Researcher: The surface this nanobody covers is a patch of strands and adjoining loops on PevD1, an effector protein from Verticillium dahliae.

The target sequence is: APASPGSTGAPPDPNMYENIDIADFNVRKGEDGTIKYVNFKLSGDDADGLLCEAQNPGLPSNVITCGESKYRFALSSGKQYEFALSLYHELGLAVGFYGTGEIFTHCRAGGLGDFICQQQNPTTIVIDSLPDAPAEA

The starting nanobody is: QLQLVESGGGLVQAGGSMRLSCAASGSISDLVIGWHRQAPGKQRELVAAISRGETEYDDSVKGRFTISRDNTKNTVYLQMNSLKVEDTAVYYCARIDREEFWKHYWGQGTQVTVSS

Predicted structure:
Amino acid sequence: APASPGSTGAPPDPNMYENIDIADFNVRKGEDGTIKYVNFKLSGDDADGLLCEAQNPGLPSNVITCGESKYRFALSSGKQYEFALSLYHELGLAVGFYGTGEIFTHCRAGGLGDFICQQQNPTTIVIDSLPDAPAEA
Amino acid sequence: QLQLVESGGGLVQAGGSMRLSCAASGSISDLVIGWHRQAPGKQRELVAAISRGETEYDDSVKGRFTISRDNTKNTVYLQMNSLKVEDTAVYYCARIDREEFWKHYWGQGTQVTVSS
């Protein structure tokens, strides 16, 4: 069975992981709470400052591809903070890294009744893998 | 819930060929479907996978096995050529949901036995 990411036929090494640095995360939302725009820069093993963005993504959003890359994200509500990101790095058809983290933001008036919520702290989200054949299959 | 049913397994001589079918109860055109196998006492392992625009193969089957699909019949195939005794296993079809952390939804399996 292959040992490297991106190969099929073997489960990923459970000790493998990727640190994803999130920078410049911001959300524009309307006064009714509707998310109008989300964007951030993603840096990881295969990306440096990759723009991830979506117009009118919803909350929670669908899974959205960052540019023309193998990185994807989904926006959701956090437990402690308003926003959470789920991040995905596709390594093969049957295997990838994923993880979820919350982003601490501060919201300010953005004009026209909107609010702009901006990331306040450096944030790293760890993504890793699950076995290829989960027990509950 | 999408159902997957494997068929086409059986007994075959080493060096022979066999085609497995994975029939789905609904559309497969936007799905990732994988063929996996489990030999006695071993973990289930991916053999080949197919998406809308890609195929991938385990190194042990490259050049011998071909995964394909027929979207009008909602069926994924595994053509197995130059079979070896070590290919003996129960073969499972799975839908792989990348948005649910690569969760696998399995069929019932079909036995392939390769005799020397």

Modeller: The structures are modeled, so every effect on binding is a prediction rather than a measurement. Numbering runs sequentially along each chain, without an antibody scheme. Each design is made from the best so far, called the parent.

Researcher: What do S51D and E54R do in the binder's CDR2?

Modeller: The pair is computed to be neutral. It adds one negative charge and reverses another, but neither this design nor the starting parent can be placed reliably on the target.

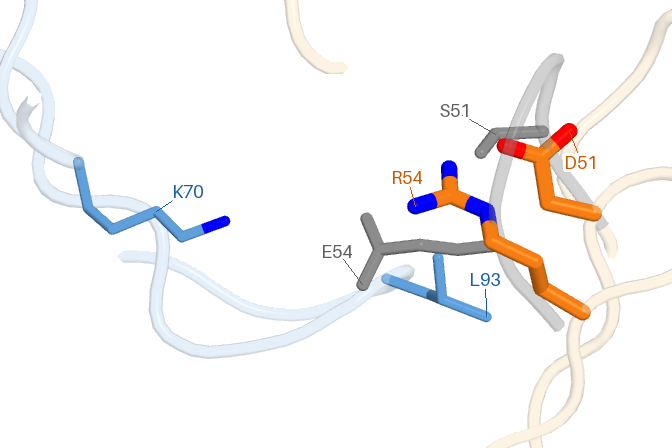
S51D and E54R with target K70 and L93, showing old side chains in gray, new ones in orange and target residues in blue. Only one of the repeated predictions is pictured each time, with dashes for its possible hydrogen bonds; a bond that most other predictions lack is treated as absent in the text.

Researcher: And A49Y in CDR2 with F101M in CDR3?

Modeller: No gain is computed. One aromatic ring is added and another removed, and the binding geometry stays uncertain.

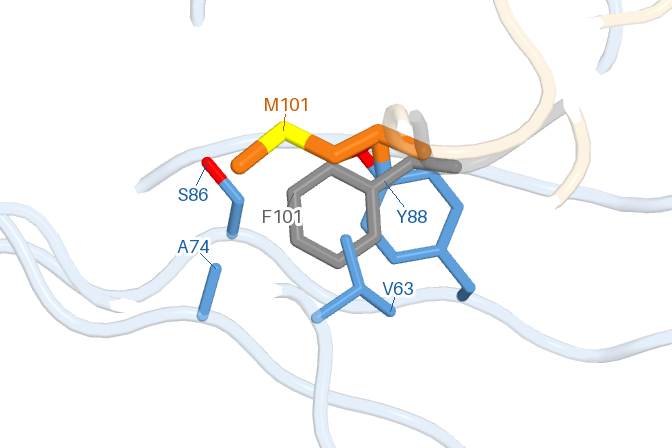
F101M with target V63, A74, S86 and Y88, the old binder superimposed on the new pose.

Researcher: What about a leucine in each of those loops, S51L and I96L?

Modeller: That design is predicted to fare as poorly as the parent. Replacing a hydroxyl and reshaping a hydrophobic side chain yields no dependable contacts.

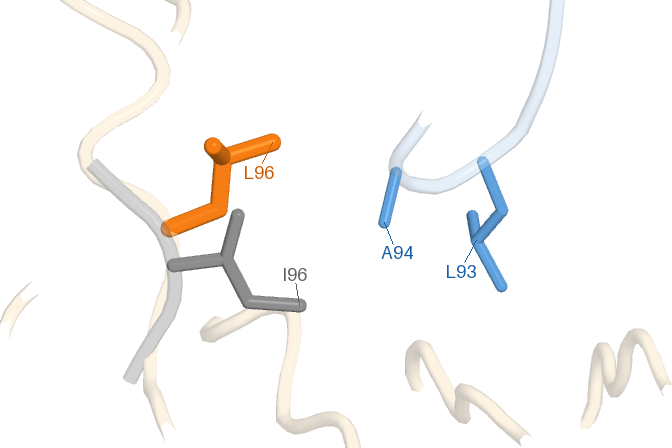
I96L with target L93 and A94.

Researcher: How does S51D do alone?

Modeller: It is computed to be neutral here. With serine or aspartate, the nanobody has no convincing position on the target.

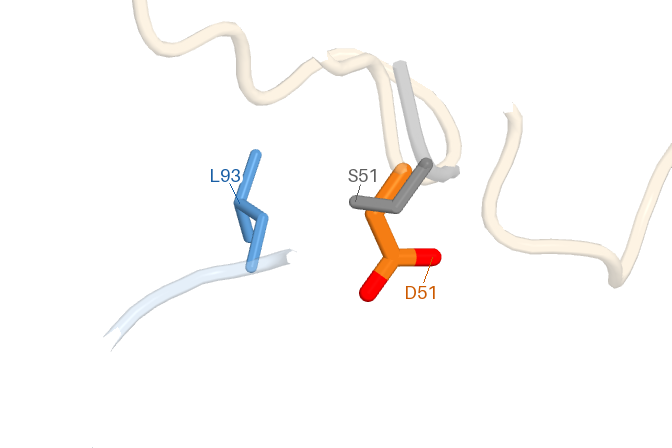
S51D with target L93.

Researcher: Suppose CDR3 takes F101R and W102V?

Modeller: The computed outcome is unchanged. Two aromatics give way to a cation and a small branched side chain, but without a trustworthy complex this says little about either ring.

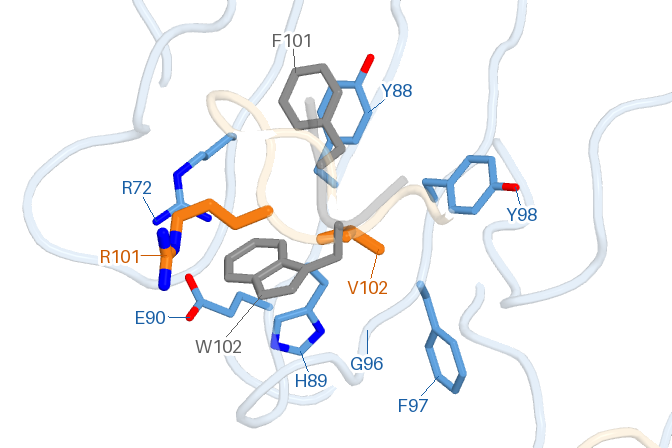
F101R and W102V with target R72, Y88, E90 and Y98, the old binder overlaid on the new pose.

Researcher: And R98V with F101W, in the same loop?

Modeller: These too are computed to be neutral. Removing a charge and enlarging a ring leaves the placement unresolved, so the starting nanobody remains the parent.

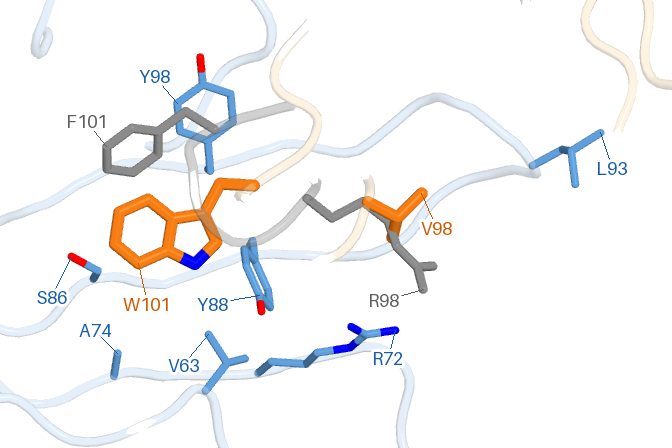
R98V and F101W with target V63, R72, Y88 and Y98.

Researcher: What happens with E99D and E100R in CDR3?

Modeller: This design is computed to be strongly favorable and becomes the parent. A credible pose appears, in which binder D99 rests against target V63, forms a salt bridge with target R72 and makes a backbone hydrogen bond to target Y88. Binder R100 only grazes that tyrosine. The shorter acid may position its charge well, though reversing the neighboring charge could also matter, and the edits arrive together.

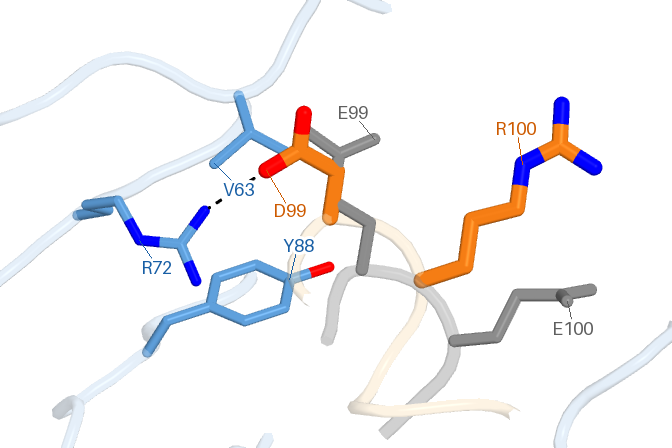
E99D and E100R with target V63, R72 and Y88.

Researcher: What if D99E restores the glutamate, alongside K103L in CDR3?

Modeller: That is computed to be strongly unfavorable, and the parent stays. Binder E99 keeps the contacts with target V63 and Y88 but loses the salt bridge to R72. Binder L103 lies against target A3, S4 and P5, whereas the lysine has no lasting contact. The pose shifts: binder Q1, Q43 and R44 also reach the target's N-terminal stretch, while binder F101 leaves target Y88. The lost bridge suggests that acid length matters, but K103L may share the blame.

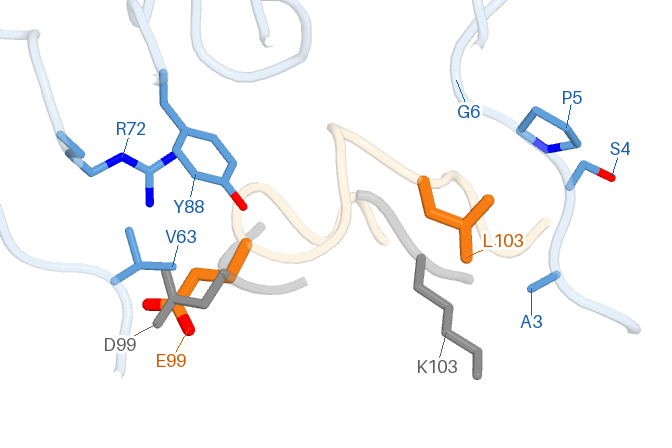
D99E and K103L with target A3, S4, P5, V63, R72 and Y88.

Researcher: How about F101K with W102S?

Modeller: The combination is computed to be unfavorable and is dropped. In the parent, F101 sits against target Y88 and Y98, and W102 spreads over target Y88 to E90 and A94 to G96. Binder K101 merely brushes target S61 to V63, and S102 holds no steady contact. The nanobody moves, gaining contacts near the target's N-terminus while its E54 parts from target L93. Losing the broad tryptophan surface is a plausible cause, although it is not isolated.

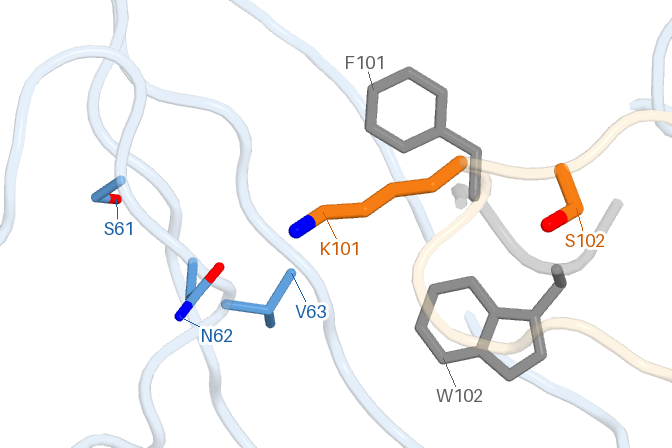
F101K and W102S with target S61, N62 and V63, the old binder superimposed on the new pose.

Researcher: What does S51D do on the present parent?

Modeller: Now it is computed to be favorable, and it is carried forward. Serine and aspartate both lie against target L93, and binder V32 loses its contact with that leucine, so the contacts do not explain the gain. The edit's earlier neutrality suggests that its benefit depends on an established pose.

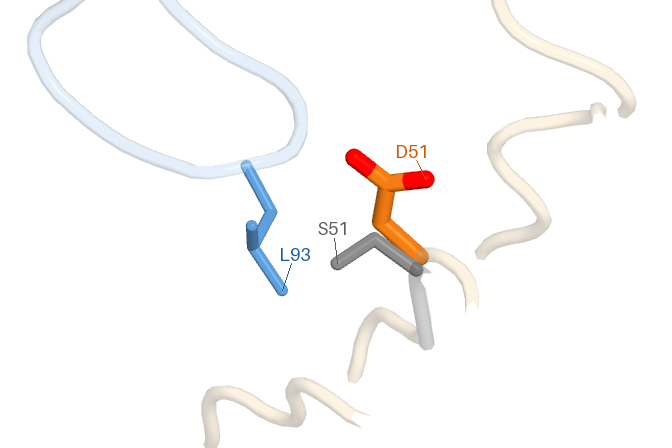
S51D beside target L93.

Researcher: And D30G in CDR1 with E54R in CDR2?

Modeller: Together they are computed to be about neutral, so neither is kept. Binder position 30 has no persistent contact either way, and R54 meets target L93 as the glutamate does, perhaps through the methylene groups both possess. Binder W102 loses its contact with target Y88.

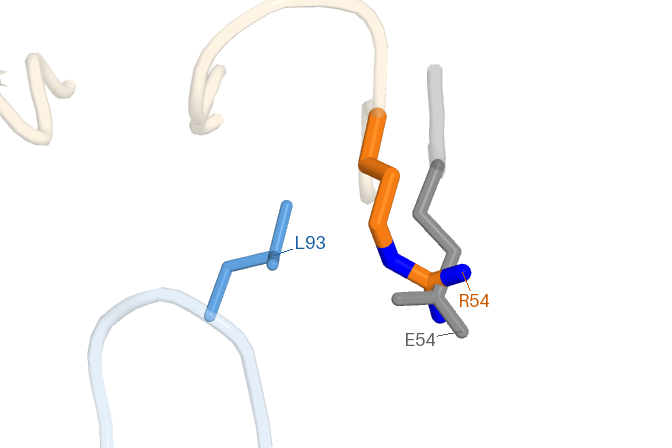
E54R beside target L93.

Researcher: What about F101M by itself?

Modeller: This edit is computed to be unfavorable, and the parent stands. Binder F101 touches target S86, Y88 and Y98, while methionine retains only Y98. Binder W102 gains target F97, apparently without compensating. A flexible chain may fit this spot less well than a flat ring.

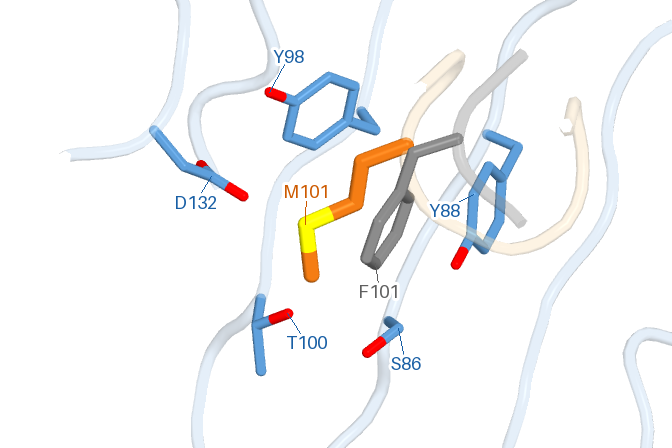
F101M with target S86, Y88, Y98, T100 and D132.

Researcher: And A49M in CDR2?

Modeller: It is computed to be strongly unfavorable and is discarded. Binder A49 lightly touches target L93 and A94, and with methionine the complex can no longer be modeled reliably. There is probably too little room for a larger side chain beside that target loop.

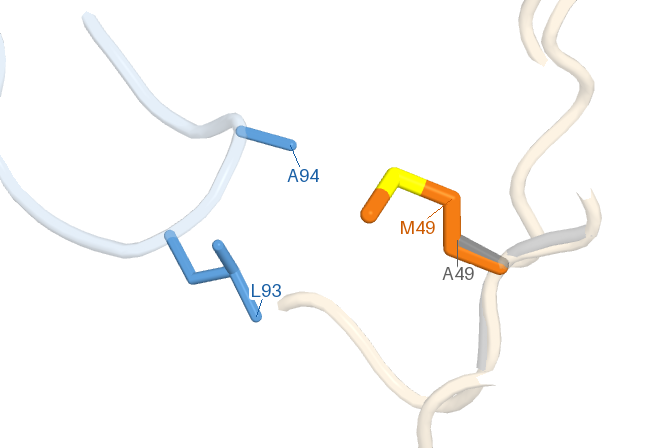
A49M with target L93 and A94, the old binder overlaid on the new pose.

Researcher: What comes of pairing E54R with F101G?

Modeller: The pair is computed to be favorable, and both edits are kept. Binder R54 preserves the contact with target L93, while G101 only skims target Y88 and Y98, giving up the ring's packing. These contacts do not account for the improvement. Glycine might let CDR3 adopt a shape that phenylalanine and methionine hinder, but neither edit appears alone on this parent.

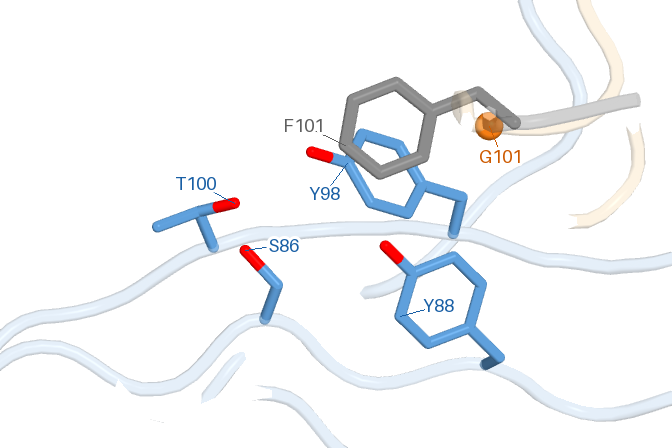
F101G with target S86, Y88, Y98 and T100.

Researcher: Which design is best overall?

Modeller: That last one, carrying S51D, E54R, E99D, E100R and F101G. It is computed to be far more favorable than the start, with moderate confidence in its interface.

Its sequence is: QLQLVESGGGLVQAGGSMRLSCAASGSISDLVIGWHRQAPGKQRELVAAIDRGRTEYDDSVKGRFTISRDNTKNTVYLQMNSLKVEDTAVYYCARIDRDRGWKHYWGQGTQVTVSS

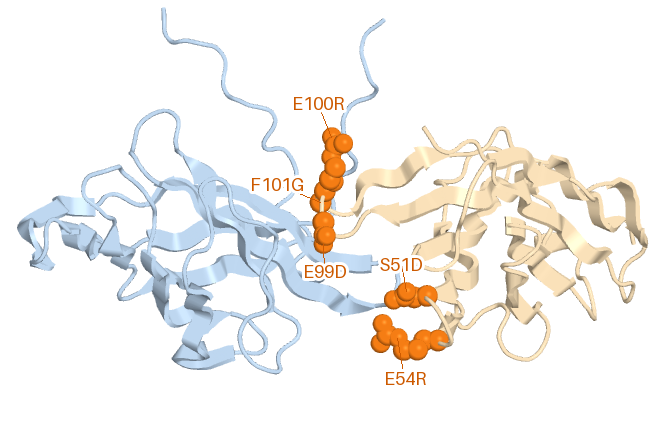
The whole final complex, with the target pale blue, the binder pale orange and side chains that differ from the start as orange spheres.

Researcher: So what does this target want from a binder?

Modeller: The predictions favor a CDR3 that pairs complementary charges with a broad aromatic. Binder D99 offers a short acid to target R72, while binder R98 forms a salt bridge with target E90 and a backbone hydrogen bond to target R72. Binder W102 covers target E90 and A94 through Y98.

They also favor enclosing the target's L93 and A94 loop, with the binder's aliphatic V32 and I96 against the alanine and its charged D51, R54 and E56 around the leucine, whose backbone hydrogen bonds to E56. Binder position 101 can do without a ring when glycine accompanies R54. The predictions argue against methionine there and bulk at binder position 49 and, less certainly because those edits come in pairs, against lengthening D99 or shrinking W102.